Side-chain swaps in a minibinder against a NifU-family SUF protein

The binder covers a glutamate-rich surface with a few hydrophobic side chains, formed by the target's N-terminal helix, the loop after it and a later, partly helical segment. The target is a NifU-family FeS assembly protein of the SUF system, from the Terrabacteria group.

Target sequence: MDSNIKREIILENYQNPQNKGLLNDDSYMKVNMNNESCIDEVNLEVKIEGDIIKDIRFDGEACAICTSSASIMTTTLIGKTTKEAENILQNFLNMLDEKPYDENILEEAVVYDDIYKNPNRKKCALLSWWGIEKILNQIKETSK

Starting 80-residue binder: GVKKVAEEALERMGGQTALWALPYYKVLARRLRRMAKEDPRISAEEVEKLLRELEEIIRSAKSPEEMAERLRKRIEEVEQ

Predicted complex (target, then binder):
Amino acid sequence: MDSNIKREIILENYQNPQNKGLLNDDSYMKVNMNNESCIDEVNLEVKIEGDIIKDIRFDGEACAICTSSASIMTTTLIGKTTKEAENILQNFLNMLDEKPYDENILEEAVVYDDIYKNPNRKKCALLSWWGIEKILNQIKETSK
Amino acid sequence: GVKKVAEEALERMGGQTALWALPYYKVLARRLRRMAKEDPRISAEEVEKLLRELEEIIRSAKSPEEMAERLRKRIEEVEQ
Repeated sequence: MDSNIKREIILENYQNPQNKGLLNDDSYMKVNMNNESCIDEVNLEVKIEGDIIKDIRFDGEACAICTSSASIMTTTLIGKTTKEAENILQNFLNMLDEKPYDENILEEAVVYDDIYKNPNRKKCALLSWWGIEKILNQIKETSK
Repeated sequence: GVKKVAEEALERMGGQTALWALPYYKVLARRLRRMAKEDPRISAEEVEKLLRELEEIIRSAKSPEEMAERLRKRIEEVEQ
């Protein structure tokens, strides 16, 4: 695949990030993520009604990889059920961990398919997805 | 214009498998919608019609060659 296309997708999501800007609404679940390997910080706010992810918002100080990954994560997961989001999340984690994955459900997120070759950038790509993982785990714990 | 932006996107998609066409289409869609928002001479309704038709071509084409030809023909019809 053309690496120039991957860079254009990443650049679009960095320069024009989707769903950036916190609403500070008490109905949203919230998490703060930061990474000791880089100076990135991502704050997530997630609104879930029933089992549907209605909205995801993010903000923070982050590099191009972290910002673009958060933008892509929001557009991939908004509208999904929590169960569908868990499946998509696991496939994204598998991709970056060099395990088998379904590229079709990842859509734009496949642009990071070779980022595992750079461990520091890999962590940048994962930060927001680790944040949504925390939210999904909290939901599973309260439903037991 | 809209036509020129769409033609440049086609050149990039024309060298790609169908796997990459849809993710790149999303980039094109955001750019064209932004253009329509920023320039009142560009019809948002016509941009949305174009985008729906391009997406249909990408999802329904049976080969990369068919996809590229159908995309080229549709983009040639763009007046703006």

Nothing here is measured; all structures and effects on binding are model predictions. The binder engages mainly through its second helix. Each variant is made from the running best and compared with it, and only improvements are carried forward.

The predicted effect of p.Arg30Phe, in the second helix, is unfavorable. Binder Arg30 forms a salt bridge with target Glu108, hydrogen-bonds to Asn13 and rests against Gln18. A phenyl ring cannot supply those polar interactions, a plausible cause, although the variant cannot be placed reliably on the target.

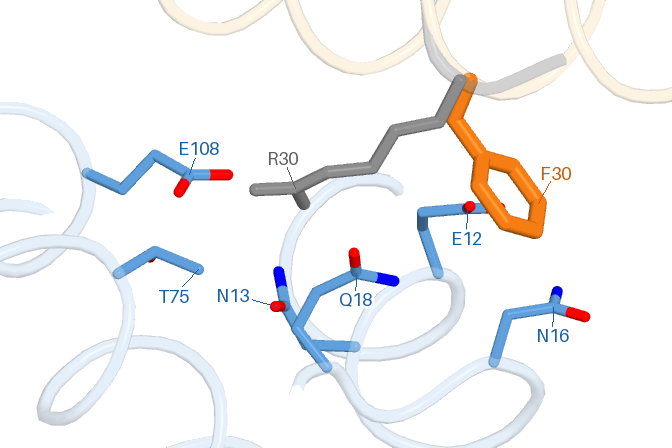
p.Arg30Phe laid onto the earlier pose, with the old side chain gray, the new one orange and target residues, including Asn13, Gln18 and Glu108, blue. Here and below, any dashes link polar atoms that lie close in one sampled model; the discussion ignores those that don't recur across predictions.

Modeled together, p.Gln16Ala in the loop and p.Pro23Leu in the second helix appear to enhance binding. Binder Ala16 gives up the glutamine's contact with target Ile5, while Leu23 keeps target Glu108 and trades Glu107 for Ile9. Binder Leu22 and Arg59 pick up target Glu107, though some other contacts lapse. Leucine may offer better packing and a more regular helix, but neither swap is isolated. Both are carried forward.

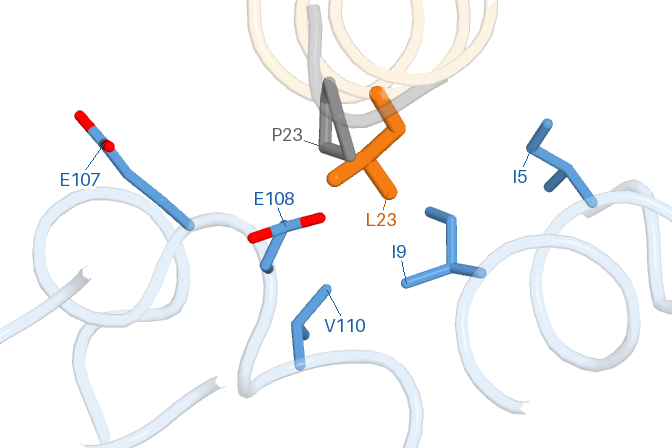
p.Pro23Leu with target Ile9, Glu107 and Glu108.

Carrying p.Leu19Met and p.Arg30Glu, both in the second helix, the binder is predicted to be far weaker than the running best. Binder Leu19 lies against target Glu103 and Glu107, and Arg30 against target Glu12 and Gln18; the new contacts are uncertain. Repulsion of the added glutamate is plausible, though methionine may contribute.

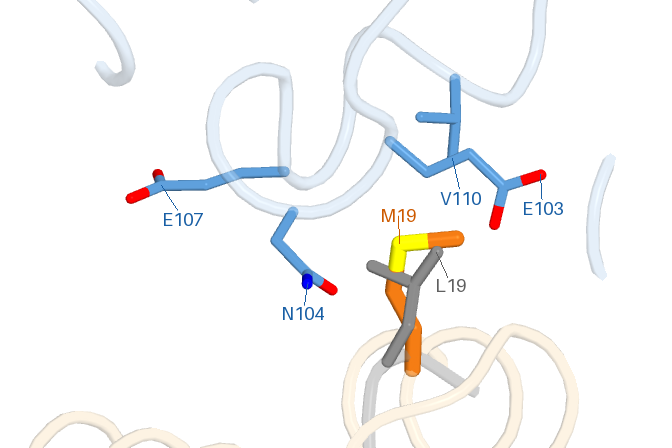
p.Leu19Met with target Glu103 and Glu107.

The swap p.Val27Arg is expected to strongly disfavor complex formation. Binder Val27, midway along the second helix, touches target Glu8. No dependable arrangement emerges for arginine, which may be too long for this central site despite its complementary charge.

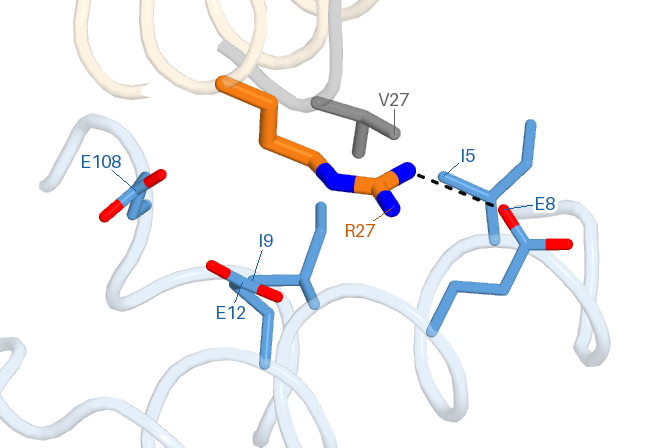
p.Val27Arg with target Glu8, Ile9 and Glu12.

For the second-helix pair p.Trp20Val and p.Arg31Tyr, the computed effect is unfavorable. Binder Trp20 covers target Met1, Ile5 and Lys6, and Arg31 pairs with target Glu8. The swaps remove a broad ring and a charge, but the variant's placement is unresolved and their effects are not separated here.

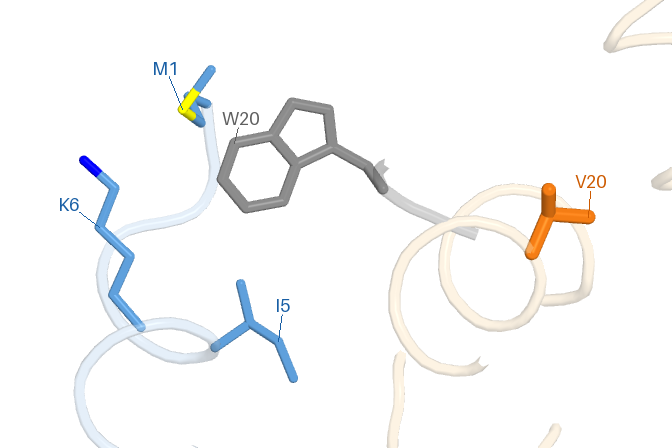
p.Trp20Val laid onto the earlier pose, with target Met1, Ile5 and Lys6.

Modeled alone, p.Arg31Leu appears to leave binding about the same. The salt bridge to target Glu8 disappears, and leucine finds no lasting partner. That bridge seems dispensable, which points toward the tryptophan swap as the previous variant's problem. The running best retains Arg31.

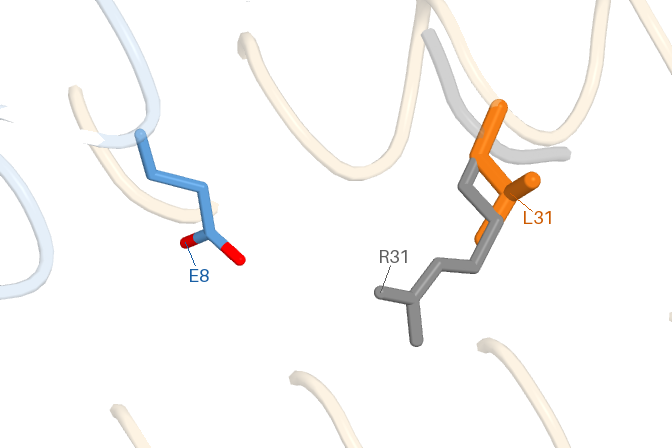
p.Arg31Leu with target Glu8.

With p.Leu19Phe, the binder is predicted to be far stronger than the running best. Leucine touches target Glu103 and Glu107, whereas phenylalanine meets Glu103 and Val110. Binder Trp20 also gains target Val110 and binder Val27 gains target Ile9, while binder Leu22 and Arg59 release target Glu107. The ring probably completes a hydrophobic cluster around Val110. The swap is kept.

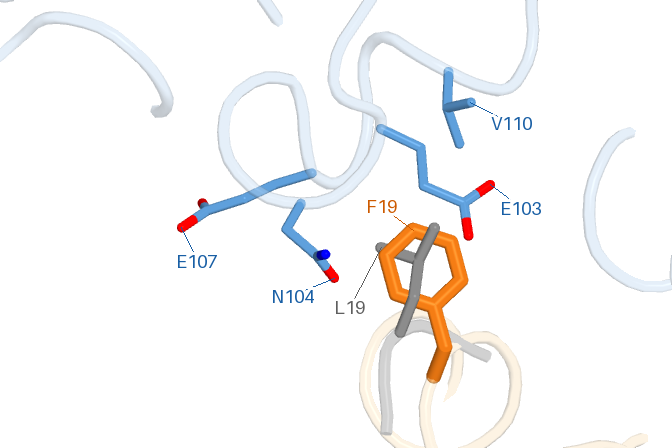
p.Leu19Phe with target Glu103, Glu107 and Val110.

Together, p.Phe19Glu and p.Arg34Glu are expected to strongly disfavor complex formation. Binder Glu19 loses target Val110 and puts a like charge beside Glu103. Farther along the helix, binder Glu34 exchanges the arginine's salt bridge to target Glu12 and contact with Asn16 for a hydrogen bond to Gln18. Both acids seem poorly suited to this acidic surface.

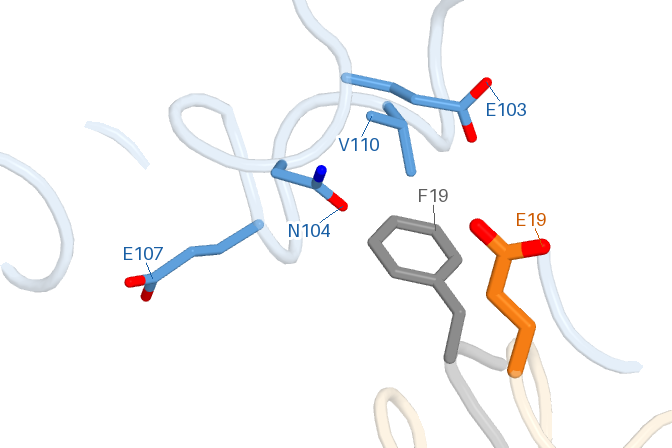
p.Phe19Glu with target Glu103 and Val110.

The predicted effect of p.Phe19Ile is strongly unfavorable. Isoleucine still meets target Glu103 but no longer reaches Val110. Hydrophobicity alone therefore seems insufficient, and the ring's reach and flat shape probably matter.

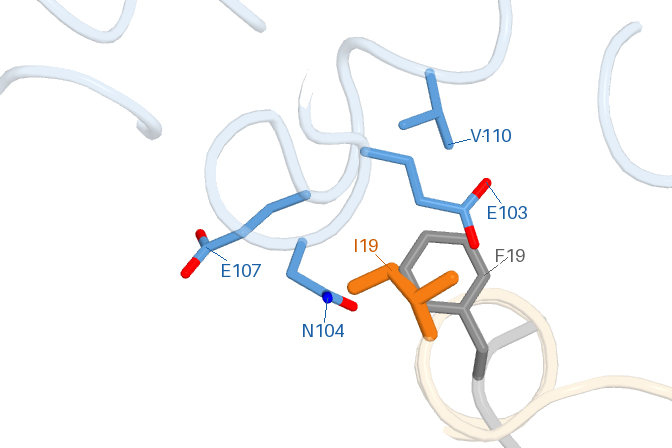
p.Phe19Ile with target Glu103 and Val110.

When p.Val27Asn and p.Arg30Asn are modeled together, binding appears greatly impaired. Binder Asn27 keeps the valine's contacts with target Ile9 and Glu12, but sets a polar amide against the isoleucine. Binder Asn30 only grazes target Glu12, abandoning Asn13, Gln18 and Glu108. Either change could account for the decline.

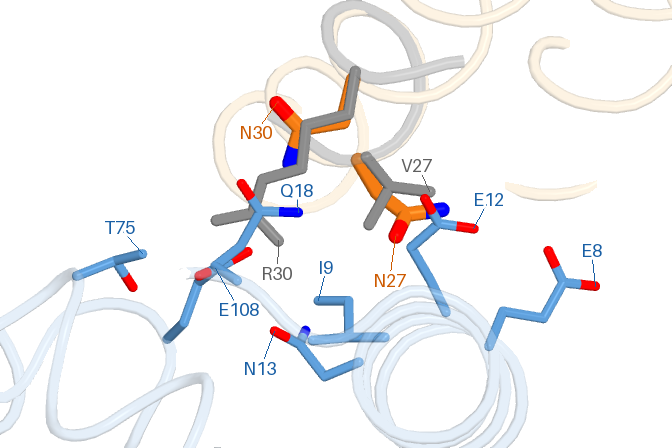
p.Val27Asn and p.Arg30Asn with target Ile9, Glu12, Asn13 and Glu108.

Carrying the loop swaps p.Ala16Lys and p.Asp39Glu, the binder is predicted to be much weaker. Where alanine skims target Ile5, lysine forms a salt bridge with Glu103; binder position 39 has no stable contact either way. Binder Arg12 and Lys26 lose their bridges to target Glu8 and Glu107, so the new pairing may come at the expense of existing ones.

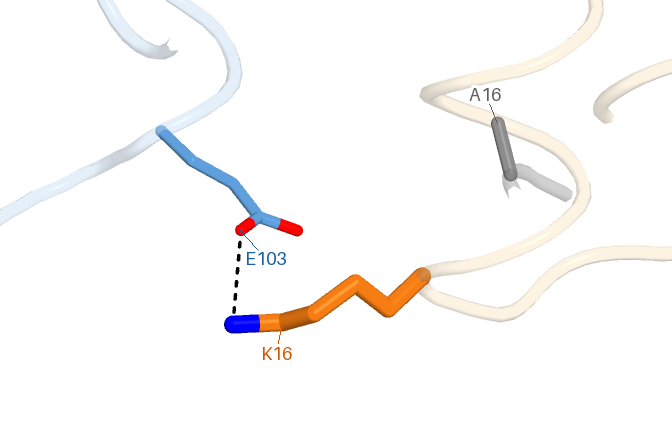
p.Ala16Lys with target Glu103, the old binder laid onto the new pose.

The pair p.Phe19Arg and p.Arg33Asn is computed to strongly disfavor complex formation. Binder Arg19 gains a salt bridge to target Glu103 and a hydrogen bond to Asn104, but loses Val110. Binder position 33, in the same helix, engages nothing consistently before or after. Polar bonds apparently do not replace the ring's packing, though the arginine swap is not isolated.

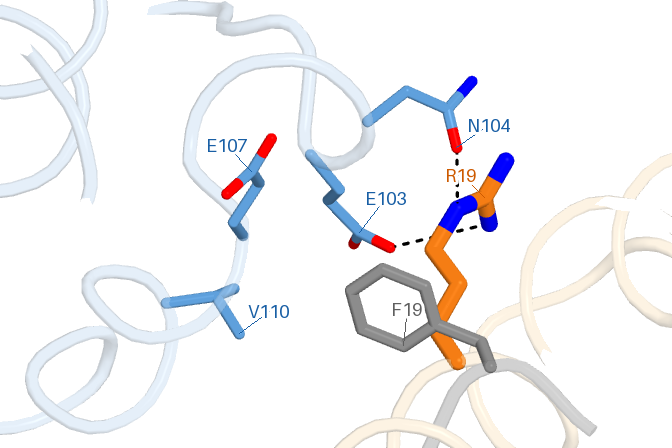
p.Phe19Arg with target Glu103, Asn104 and Val110.

On its own, p.Arg34Glu has an unfavorable predicted effect. Contacts with target Glu12 and Asn16 vanish, and binder Arg30 and Arg31 lose polar bonds to the same target helix. Charge reversal may loosen this whole end of the interface.

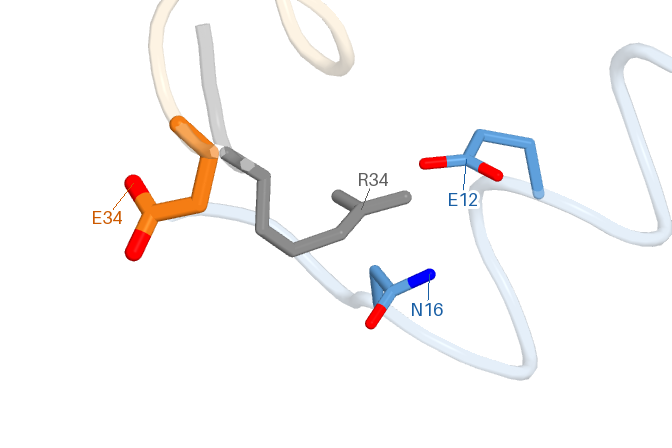
p.Arg34Glu with target Glu12 and Asn16.

In the model, p.Arg34Lys appears to impair binding. Lysine keeps the positive charge, yet loses the bridge to target Glu12 and only brushes Asn16. Arginine's longer reach and forked guanidinium group probably matter here.

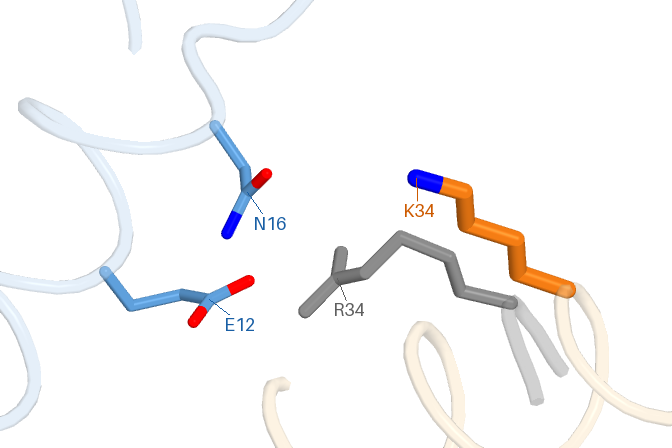
p.Arg34Lys with target Glu12 and Asn16.

With p.Val27Ala, the binder is expected to be weaker than the running best. Alanine retains target Glu12 but falls short of Ile9, and polar bonds from binder Arg30 and Arg31 lapse. Alongside the arginine and asparagine variants, this suggests a site suited to a medium-sized nonpolar residue.

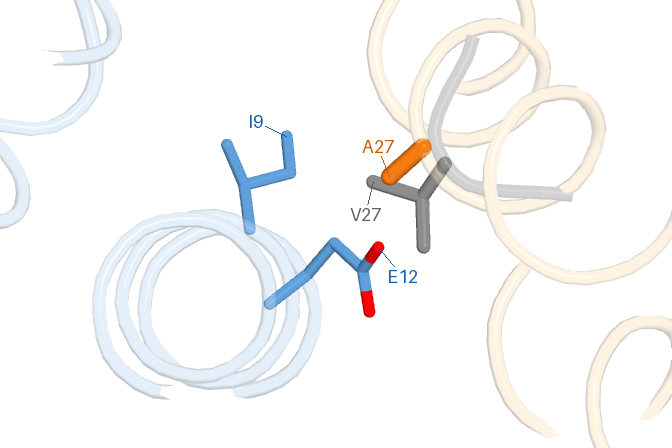
p.Val27Ala with target Ile9 and Glu12.

Combining p.Arg12Asn, in the first helix, with p.Trp20Leu is predicted to disfavor complex formation. Binder Asn12 scarcely reaches target Glu8, the arginine's salt-bridge partner. Binder Leu20 holds only target Ile5, whereas tryptophan also spans Asp2, Lys6 and Val110. Reduced coverage at either site may outweigh the contacts that binder Phe19 and Leu23 gain.

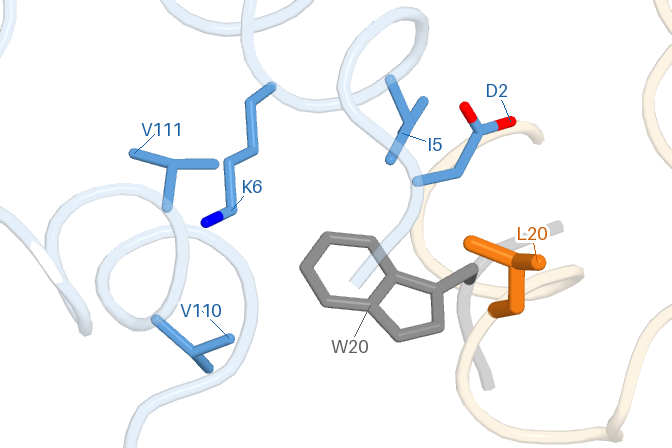
p.Trp20Leu with target Asp2, Ile5, Lys6 and Val110.

The computed effect of p.Leu23Tyr is strongly unfavorable. Binder Leu23 sits against target Glu107 and Glu108. The larger, rigid ring may not fit there, but without a trustworthy placement the contacts cannot confirm this.

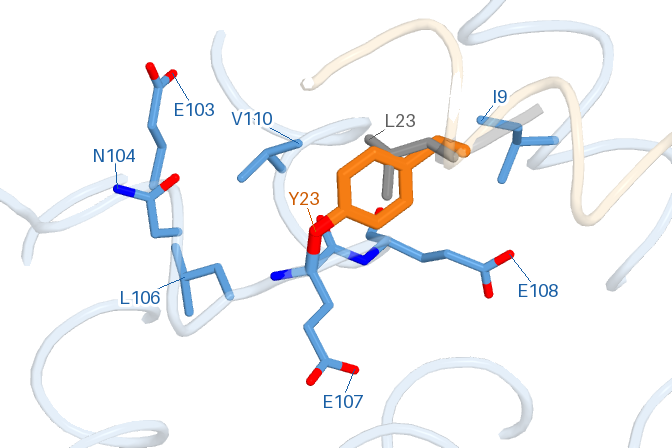
p.Leu23Tyr with target Ile9, Glu107 and Glu108.

As modeled, p.Arg12Tyr appears to enhance binding. Arginine engages only target Glu8, while tyrosine replaces that salt bridge with a hydrogen bond and lies across Asn4, Ile5 and Glu8. Broader packing with a retained polar bond probably repays the lost charge. The swap is kept.

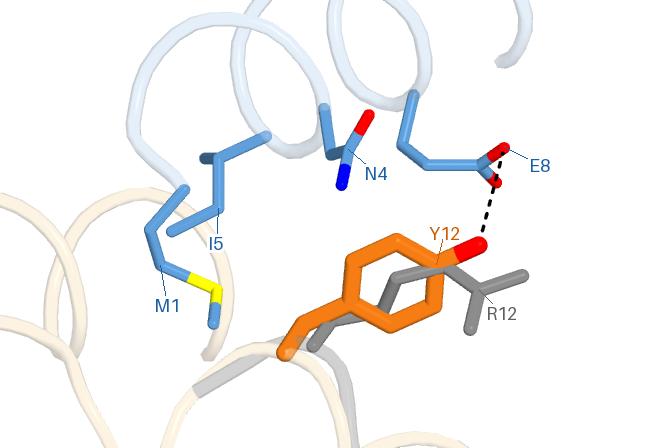
p.Arg12Tyr with target Asn4, Ile5 and Glu8.

Carrying p.Glu11Met in the first helix and p.Phe19Asn, the binder is predicted to be far weaker. Binder position 11 loses only a marginal contact with target Met1. Binder Asn19 leaves target Glu103 and Val110 and hardly meets Asn104. The missing ring is the likelier cause, although the swaps are not separated.

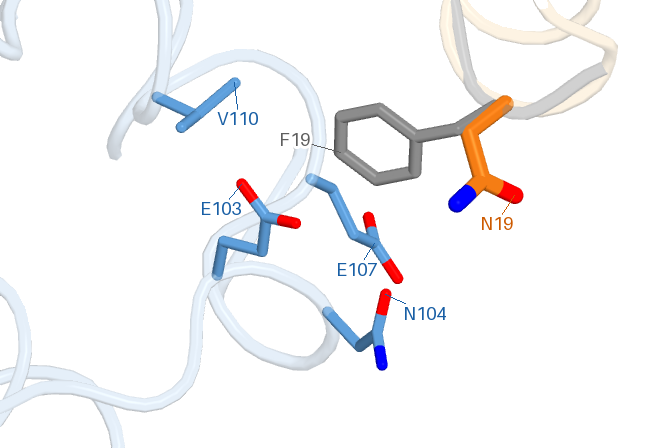
p.Phe19Asn with target Glu103, Asn104 and Val110.

The overall best design carries p.Arg12Tyr, p.Gln16Ala, p.Leu19Phe and p.Pro23Leu. It is predicted to bind far better than the start, with a confidently modeled interface.

Final sequence: GVKKVAEEALEYMGGATAFWALLYYKVLARRLRRMAKEDPRISAEEVEKLLRELEEIIRSAKSPEEMAERLRKRIEEVEQ

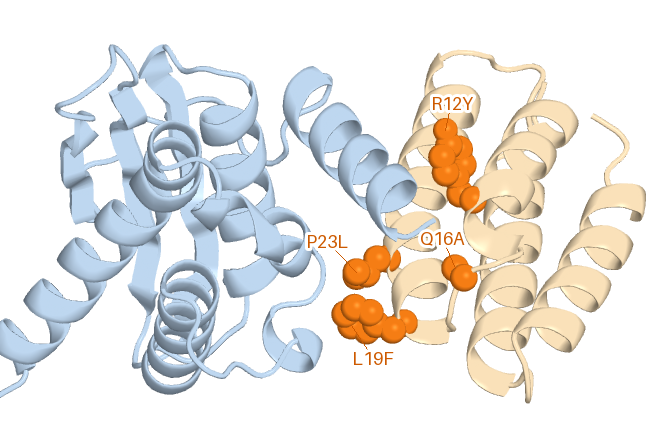
The final complex, with the target pale blue, the binder pale orange and side chains that differ from the start as orange spheres.

The predictions favor aromatic binder residues over the target's hydrophobic spots: Phe19 on Val110, Trp20 across Ile5 and Val110, and Tyr12 on Ile5 with a hydrogen bond to Glu8. At the center they favor moderately sized aliphatic residues, with binder Leu23 against target Glu107 and Glu108, and Val27 against target Ile9. Basic residues complete the interface, notably binder Arg30 at target Asn13 and Glu108, and Arg34 at target Glu12. Binder Lys26 and Arg31 also form salt bridges, though the former is never varied and the latter appears replaceable.

The predictions argue against nonaromatic residues at binder position 19, tyrosine at 23, much larger or smaller side chains at 27, and replacing arginine at 30 or 34, even with lysine at 34. Less directly, they discourage shrinking Trp20 or adding acids that face the target. A new salt bridge is not expected to help when it displaces good packing or established polar bonds.